Fitting a nanobody to the copper chaperone PCu(A)C

How does a binder grip a surface where charged, polar and oily side chains lie side by side? Polar groups buried in an interface need partners to replace the water they lose, while nonpolar groups need a close fit. The site studied here poses both problems. It lies on the copper chaperone PCu(A)C from an unclassified Leucobacter, and the sequence may represent one domain of the protein.

Target sequence: MLHLEHGWVRAGRDDVTGFFGTLHNSSGLEITVRGGRSPAANAVELHDIIQQHDGRKQMTQLANGITIPAQGSITLAPGGLHGMLIGLDHRLNDGERVQIALETNTAHVELTLTARRRPPTTSL

Starting nanobody: EVQLVESGGGLVQAGGSLRLFCAASGFTFRIYYMAWLRQAPGKRREWVALIAEDGTTYYADSVKDRFTISRDNAKNTVSLQMNSLKPEDTAIYFCARPDVDTDPLWGQGTQVTVSS

Backbone model:
Amino acid sequence: MLHLEHGWVRAGRDDVTGFFGTLHNSSGLEITVRGGRSPAANAVELHDIIQQHDGRKQMTQLANGITIPAQGSITLAPGGLHGMLIGLDHRLNDGERVQIALETNTAHVELTLTARRRPPTTSL
Amino acid sequence: EVQLVESGGGLVQAGGSLRLFCAASGFTFRIYYMAWLRQAPGKRREWVALIAEDGTTYYADSVKDRFTISRDNAKNTVSLQMNSLKPEDTAIYFCARPDVDTDPLWGQGTQVTVSS
């Protein structure tokens, strides 16, 4: 089973935004998340930020998705590996609920995240 | 210095076409998503089209099949071809460099007015 702990979406953007949290895989099998869908956006993608040798940061789409080991977890965080909502249908307000369906190699995983201007203080 | 400068706006009859241009400078253009957004009087700013670094495009439903976004990484430009224009397309159009971690970079905008 795949569960998102401390999930949130960054509020206050007009076109694209990030979503974050820790994905826990409590199953005995590896799970690959390749993307998703959301009624709040045109597309859902998985991205990483890779620091170049010259110190610049580059957002890079993970075309093969992310793989979460059996009984493992992976963290989506600002400045690193994250989800993206591309083509927002409206600017997300602080506190607004956002639905995201992750597409995995096993099943769709439905998430409800809260839009926030800042990372939740209860996680790290 | 990091800049986005739009051009190509103007007055056009309904059903007509315009092409907008955005010149980018001061950053490594080819690795960023680029966007066009618009704001009509009294309305919230809304995205119109997005283009990924690899050329993948995304469109708002209201402009799909009428507008085409493109990029030229050699010239650091983003273009928006707007066909079959409607009075509802009247707005200030902004070129943007979106970012999930920091504030987006914006141009000053270019006015598009579609008369009926």
């Amino acid at each position: 089973m795949l569960h998102l702990e401390h999930g949130w979406v960054r509020a206050g953007r007009d076109d694209v935004t990030g979503f974050f949290g820790t994905l826990h895989n409590s199953s005995g099998l590896e799970i690959t998340v390749r993307g998703g869908r959301s009624p709040a956006a045109n597309a859902v993608e998985l991205h990483d930020i890779i620091q170049q040798h010259d110190g610049r940061k580059q957002m890079t789409q993970l075309a093969n998705g992310i793989t979460i080991p059996a009984q493992g977890s992976i963290t989506l965080a600002p400045g690193g590996l994250h989800g993206m909502l591309i083509g927002l249908d409206h600017r997300l307000n602080d506190g607004e609920r956002v639905q995201i369906a992750l597409e995995t190699n096993t099943a769709h995983v439905e998430l409800t995240l809260t839009a926030r201007r800042r990372p939740p203080t209860t996680s790290l | 210095e990091v800049q986005l400068v739009e051009s190509g706006g103007g007055l056009v009859q309904a059903g007509g076409s315009l092409r907008l241009f955005c010149a980018a400078s001061g950053f490594t253009f080819r690795i960023y998503y680029m966007a066009w957004l618009r704001q009509a009087p009294g309305k919230r700013r809304e995205w119109v089209a997005l283009i990924a670094e690899d050329g993948t495009t995304y469109y708002a439903d209201s402009v799909k099949d009428r507008f085409t976004i493109s990029r030229d990484n050699a010239k650091n430009t983003v273009s928006l071809q707007m066909n079959s224009l409607k009075p509802e397309d009247t707005a200030i159009y902004f070129c943007a460099r979106p970012d999930v971690d920091t504030d987006p970079l914006w141009g000053q905008g270019t006015q598009v007015t579609v008369s009926s």

All structures and outcomes here are computed, not measured, so the predicted effects on binding may be mistaken. Residues are numbered sequentially along each chain, without an antibody numbering scheme. Every mutation is in the nanobody, and each mutant is built from and compared with the best design so far.

Tyr32, in the nanobody's CDR1 loop, only grazes the target's Lys57. What does Y32E do by placing a negative charge there?

Prediction: The mutant is expected to be a much weaker binder, and it has no reliable bound position. So faint a contact does not explain the loss. The ring may instead support the shape of the nanobody's own loops.

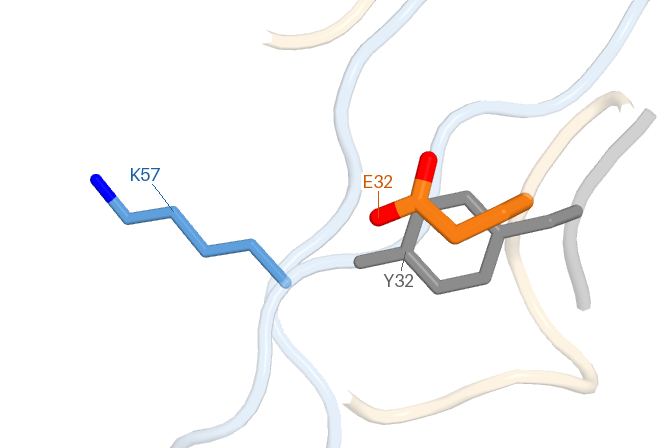
Y32E beside the target's Lys57, with the old side chain in gray, the new one in orange and target residues in blue. Each close-up shows one of several predicted models, with close polar atoms joined by dashes; the description keeps to bonds found in a majority of the models.

Y32Q puts a neutral amide in place of the same tyrosine. It comes with Y59L in CDR2, where Tyr59 hydrogen bonds through its backbone to the target's Asn42. How does this pair fare?

Prediction: A much weaker binder is expected, again without a dependable fit. The mutations cannot be judged separately, though the result is consistent with a need for the ring at position 32.

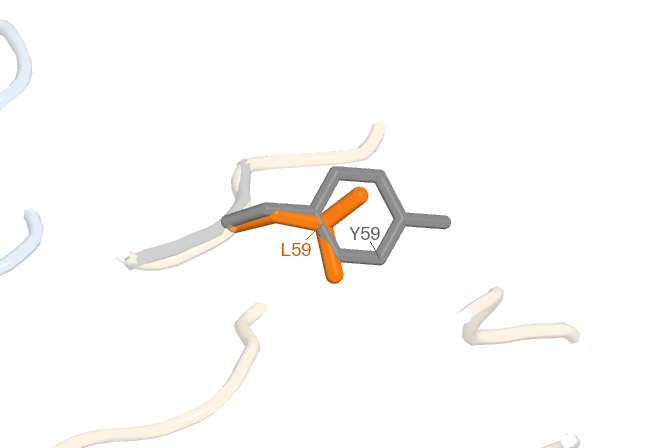
Y59L laid onto the earlier design's pose, with no target residue near enough to draw.

Leu50, in CDR2, rests against the target's Val16 and Ile86. What follows from L50M, which brings a longer, more flexible nonpolar side chain?

Prediction: The mutant is expected to bind about as well, and Leu50 stays. Met50 keeps both neighbours and reaches the target's Asp15. Elsewhere, the nanobody's Asp101 gains a salt bridge to the target's Arg10, while its Leu37, Trp47 and Pro98 each lose some packing. These shifts may cancel out.

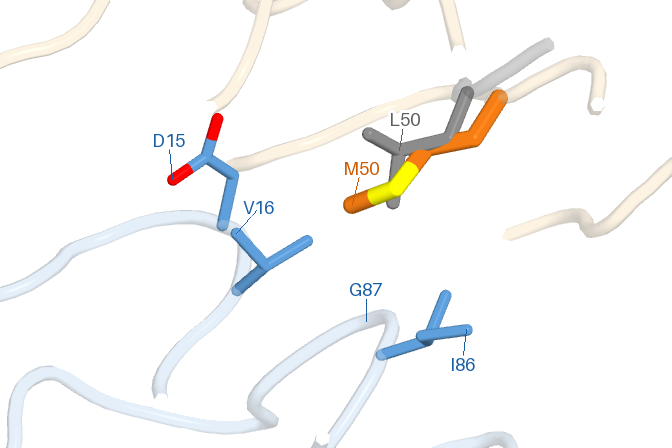
L50M among the target's Asp15, Val16, Ile86 and Gly87.

Pro104, in CDR3, lies against the target's Arg13. How does the positive charge of P104R affect matters?

Prediction: Expected binding is essentially unchanged, so the proline is kept. Arg104 forms a salt bridge with the target's Asp15 but also sits near the like charge of Arg13. Repulsion, along with contacts lost elsewhere, probably offsets the attraction.

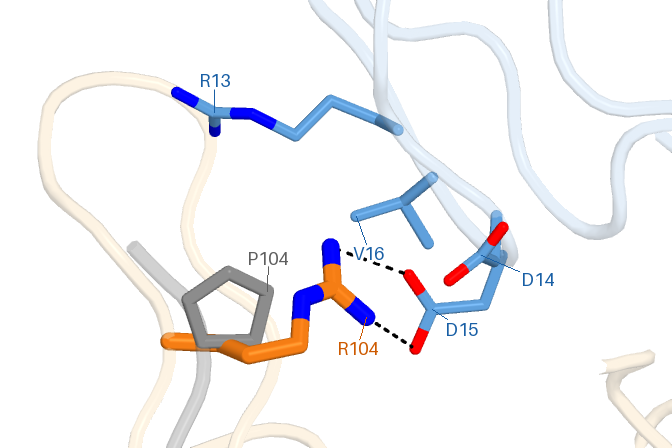
P104R near the target's Arg13, Asp14, Asp15 and Val16.

Tyr33, in CDR1, hydrogen bonds to the target's Glu45 and His47 and presses against His47 and Ile86. What happens with Y33E?

Prediction: This mutant is expected to be a far weaker binder, and it cannot be placed on the target with confidence. Glutamate gives up the ring's broad surface and would probably bring a negative charge close to the target's Glu45.

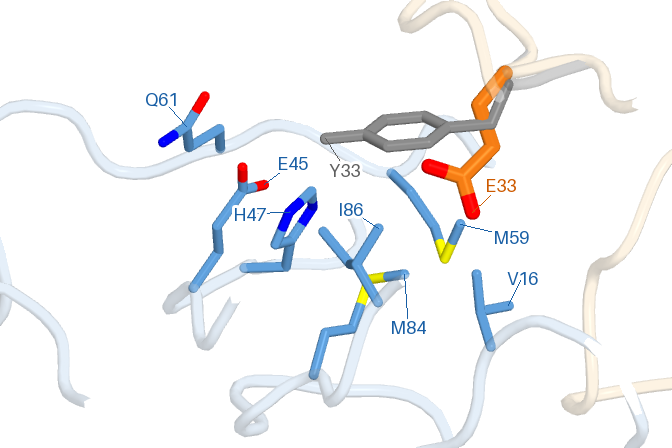
Y33E laid onto the earlier design's pose, near the target's Glu45, His47, Met59, Met84 and Ile86.

Y33N replaces that tyrosine with a small, neutral side chain able to form hydrogen bonds. How does it compare?

Prediction: It too is expected to be a much weaker binder, with no convincing bound arrangement. Charge alone therefore cannot account for both results at position 33. Missing bulk is the likelier common cause.

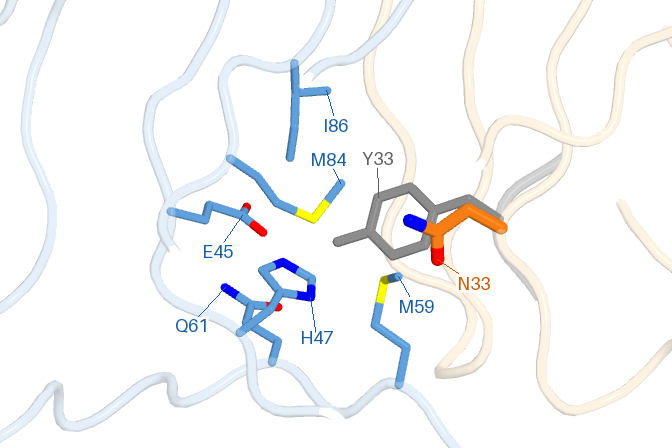
Y33N with the target's Glu45, His47, Met59, Met84 and Ile86.

In CDR3, Pro98 sits against the target's Asp15 and Val16, and Asp101 hydrogen bonds to the backbone of the target's Gly79. What comes of P98R together with D101I?

Prediction: The pair is expected to make a far weaker binder, and its position on the target is uncertain. Either mutation could be responsible. Proline restricts the backbone, so replacing it may loosen the loop.

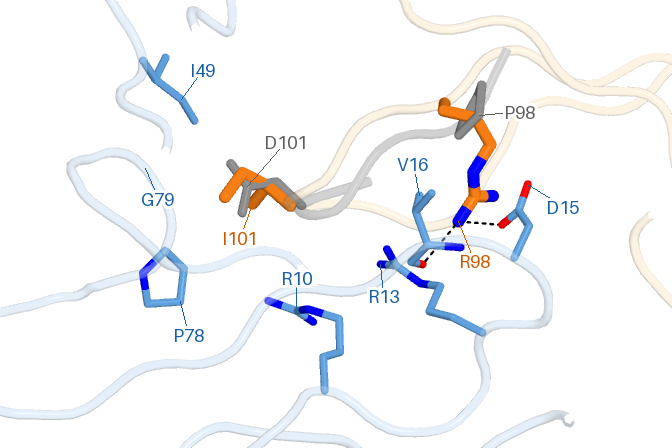
P98R and D101I near the target's Arg10, Asp15, Val16, Pro78 and Gly79.

P98Y and D99Y put aromatic rings side by side in CDR3. Pro98 touches the target's Asp15 and Val16, while the backbone of Asp99 hydrogen bonds to the target's Arg13. What is their joint effect?

Prediction: A much weaker binder is expected, with no settled fit. The rings may crowd the interface or reshape the loop, but their effects cannot be separated.

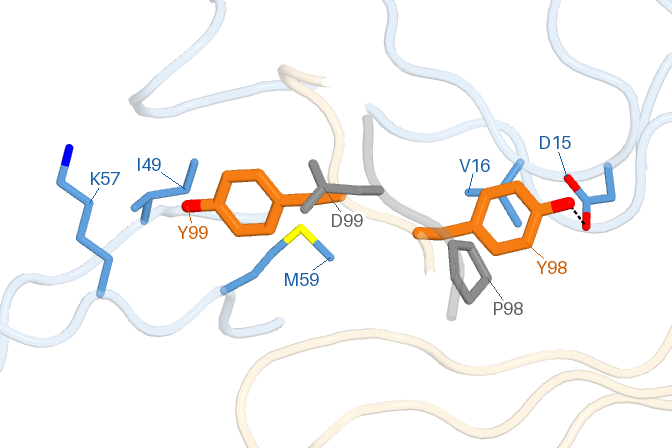
P98Y and D99Y with the target's Asp15, Val16, Ile49, Lys57 and Met59.

What does P98E do alone, changing only the proline that meets the target's Asp15 and Val16?

Prediction: The mutant is expected to be a far weaker binder and lacks a trustworthy bound position. Here a change at 98 is enough by itself. Repulsion from Asp15 may contribute, but loss of the proline's compact, rigid ring would fit the paired mutants as well.

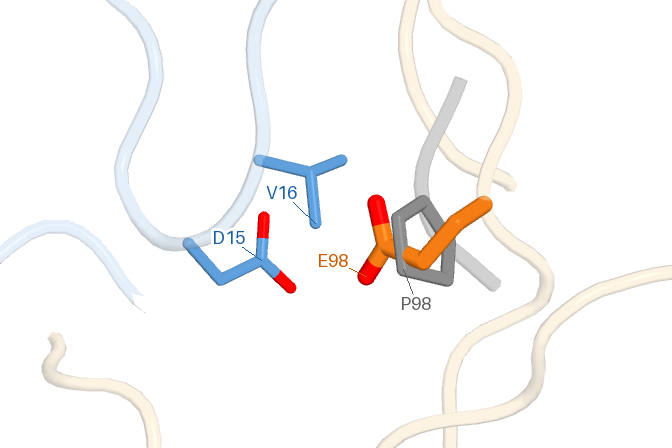
P98E beside the target's Asp15 and Val16.

Y33W exchanges Tyr33, with its bonds to the target's Glu45 and His47 and its packing on His47 and Ile86, for a larger ring system without a hydroxyl. How does that trade work out?

Prediction: This mutant is expected to be a much stronger binder and becomes the best design so far. Trp33 loses the hydrogen bonds, keeps the packing and extends it to the target's Met59 and Met84. The nanobody's Trp47 and Leu50 give up some contacts. Considered with glutamate and asparagine, tryptophan suggests that covering this largely nonpolar patch matters more than hydrogen bonding to it.

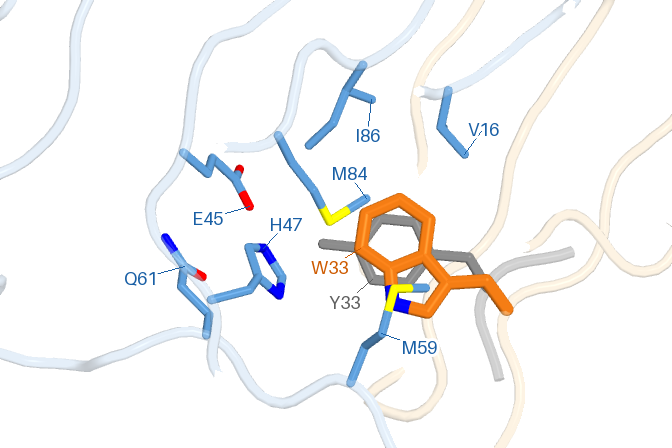
Y33W among the target's Val16, Glu45, His47, Met59, Met84 and Ile86.

With Trp33 in place, the nanobody's Asp101 forms a salt bridge with the target's Arg10, touches Pro78 and hydrogen bonds to the backbone of Gly79. What results from D101F?

Prediction: A stronger binder is expected, and Phe101 is carried forward with Trp33. The ring nestles against the target's Phe20, Ile49, Pro78, Gly79 and His82, while the neighbouring Val100 shifts from the target's His82 and Met84 toward Val16. Burying a ring here apparently outweighs the lost salt bridge, which would have had to compete with water.

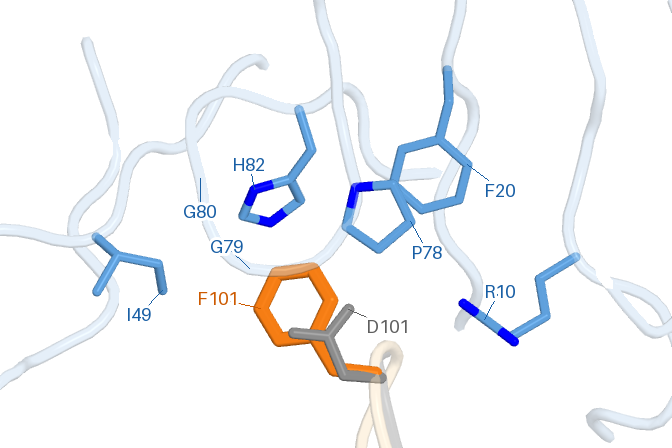
D101F with the target's Arg10, Phe20, Ile49, Pro78, Gly79 and His82.

Arg30, in CDR1, lies close to another positive charge, the target's Arg56. What does R30Y change?

Prediction: The mutant is expected to be a weaker binder, so Arg30 remains. Tyr30 hydrogen bonds to Arg56, and the nanobody's Trp33 regains a contact with the target's His47 that it had lost alongside D101F. These contacts look favorable and do not explain the decline.

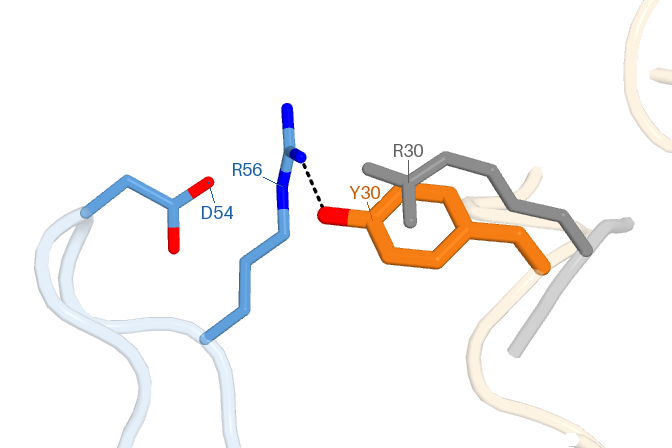
R30Y near the target's Asp54 and Arg56.

P98N and F101T bring small polar side chains into CDR3. They replace the proline on the target's Asp15 and Val16 and the ring lying among the target's Phe20, Ile49 and His82. How does the combination do?

Prediction: It is expected to be a much weaker binder, and no clear bound arrangement emerges. Both loop rigidity and nonpolar packing may suffer, in unknown proportions.

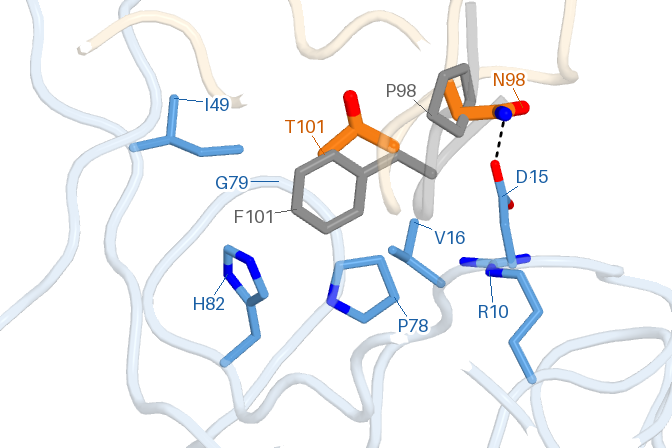
P98N and F101T with the target's Arg10, Asp15, Val16, Ile49, Pro78 and His82.

With Pro98 left alone, what does F101S do to the contact with the target's Phe20, Ile49, Pro78, Gly79 and His82?

Prediction: The result is expected to be a far weaker binder. Ser101 hydrogen bonds to the backbone of Gly79 but loses the ring's packing, and the nanobody's Trp33 and Val100 both leave the target's Val16. Serine offers neither phenylalanine's surface nor aspartate's salt bridge, which may explain the size of the drop.

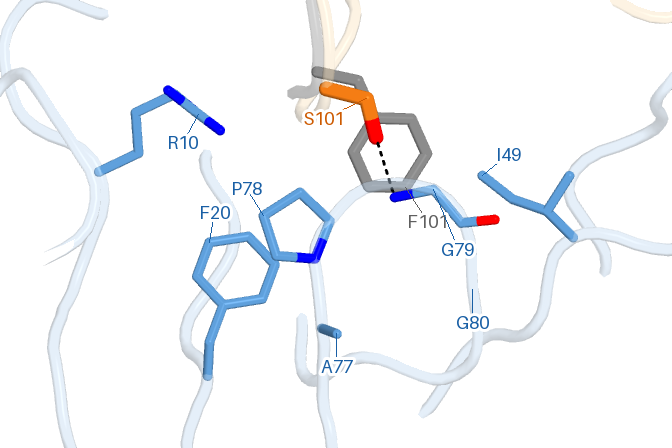
F101S near the target's Arg10, Phe20, Ile49, Pro78 and Gly79.

Val100, in CDR3, fits against the target's Val16, Thr17 and Gly18, and its backbone hydrogen bonds to the target's Arg10. What is the effect of V100S?

Prediction: A much weaker binder is expected, with no reliable placement on the target. Serine could still make a backbone bond, so the loss probably reflects the snug fit of valine's branched, nonpolar side chain.

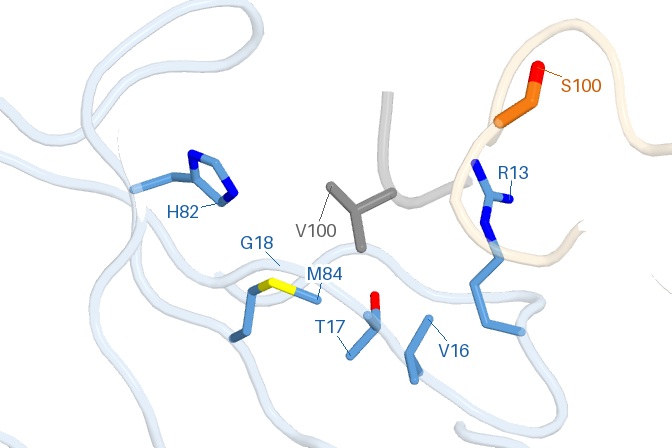
V100S laid onto the earlier design's pose, near the target's Val16, Thr17, Gly18, His82 and Met84.

P98H replaces the proline against the target's Asp15 and Val16, and D99G strips the side chain from a residue whose backbone bonds to the target's Arg13. Where does this pair leave the design?

Prediction: It is expected to be a far weaker binder, and its fit is unresolved. Removing proline and adding glycine could both make CDR3 floppier, although neither mutation is tested alone.

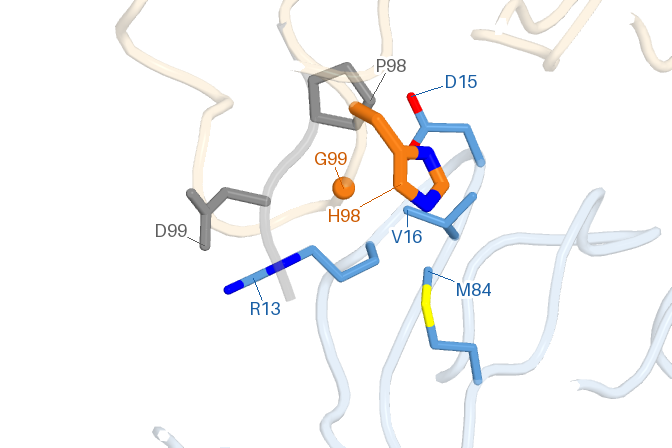
P98H and D99G laid onto the earlier design's pose, near the target's Arg13, Asp15, Val16 and Met84.

The nanobody's Asp54, in CDR2, has no lasting contact with the target, while its Thr102, in CDR3, makes a backbone hydrogen bond to the target's Arg13. What do the conservative mutations D54N and T102S do together?

Prediction: The mutant is expected to be a stronger binder, and both mutations are kept. Asn54 still makes no steady contact, Ser102 preserves the backbone bond, and Trp33 again touches the target's His47. Such small differences do not clearly explain the gain, and neither mutation can take the credit alone.

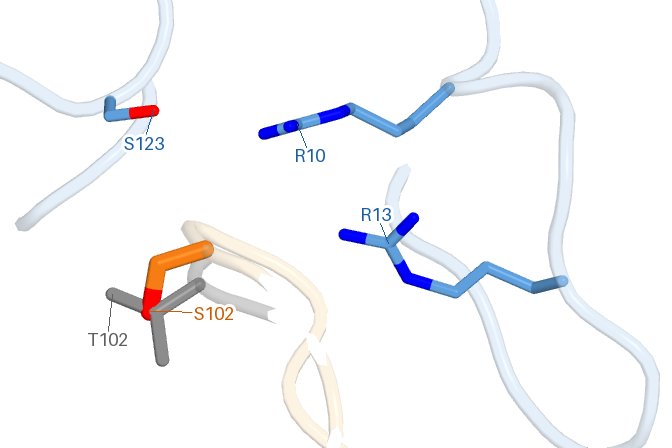
T102S near the target's Arg10, Arg13 and Ser123.

Tyr58, in CDR2, lies across the target's Ala43, Glu45 and Ile86 and hydrogen bonds to Glu45. How does Y58S, which keeps a hydroxyl on a shorter side chain, compare?

Prediction: A weaker binder is expected, and the tyrosine stays. Ser58 only brushes Ile86. The ring probably both supplies packing and carries the hydroxyl far enough to reach Glu45.

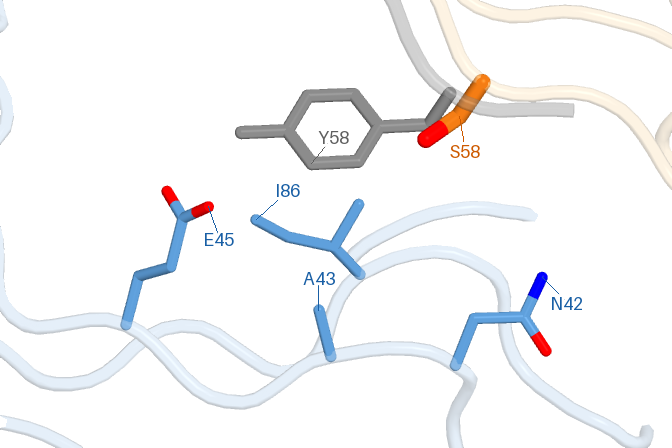
Y58S with the target's Asn42, Ala43, Glu45 and Ile86.

The best design overall carries Y33W, D54N, D101F and T102S. It is expected to be a much stronger binder than the starting nanobody, and its interface is predicted with confidence.

Final sequence: EVQLVESGGGLVQAGGSLRLFCAASGFTFRIYWMAWLRQAPGKRREWVALIAENGTTYYADSVKDRFTISRDNAKNTVSLQMNSLKPEDTAIYFCARPDVFSDPLWGQGTQVTVSS

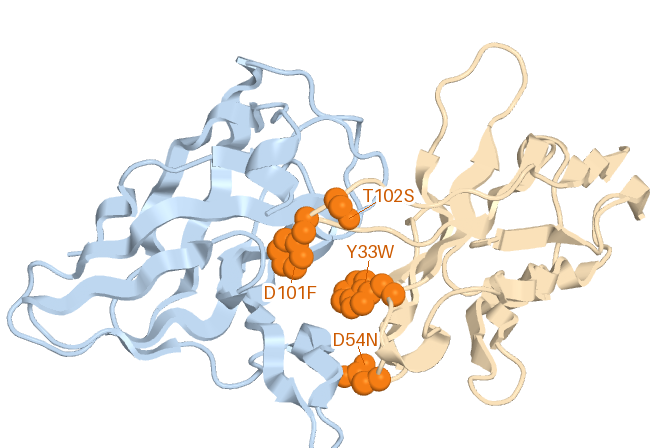
The whole final complex, with the target in pale blue, the nanobody in pale orange and side chains that differ from the start as orange spheres.

For this target, the predictions favor large aromatic side chains at nanobody positions 33 and 101. Tryptophan at 33 covers the target's Val16, His47, Met59, Met84 and Ile86, and phenylalanine at 101 meets Phe20, Ile49, Pro78, Gly79 and His82. They also favor a branched, nonpolar valine at 100 against the target's Val16 to Gly18, proline at 98 against Asp15 and Val16, and tyrosine at 58 reaching Glu45. Backbone hydrogen bonds from CDR3 to the target's Arg10 and Arg13 complete this core, with the framework's Leu37 and Trp47 packing alongside.

Positions 50 and 104 appear more tolerant, at least of methionine and arginine respectively. Asn54 and Ser102 are favored as a pair, and Tyr32 and Arg30 seem worth keeping although their contacts do not show why. The predictions argue against small polar or acidic side chains at 33 and 101, serine at 58 or 100, and replacing Pro98. They also caution against assuming that a new salt bridge or hydrogen bond will help, since the clearest predicted gains come with trading such bonds for closer packing.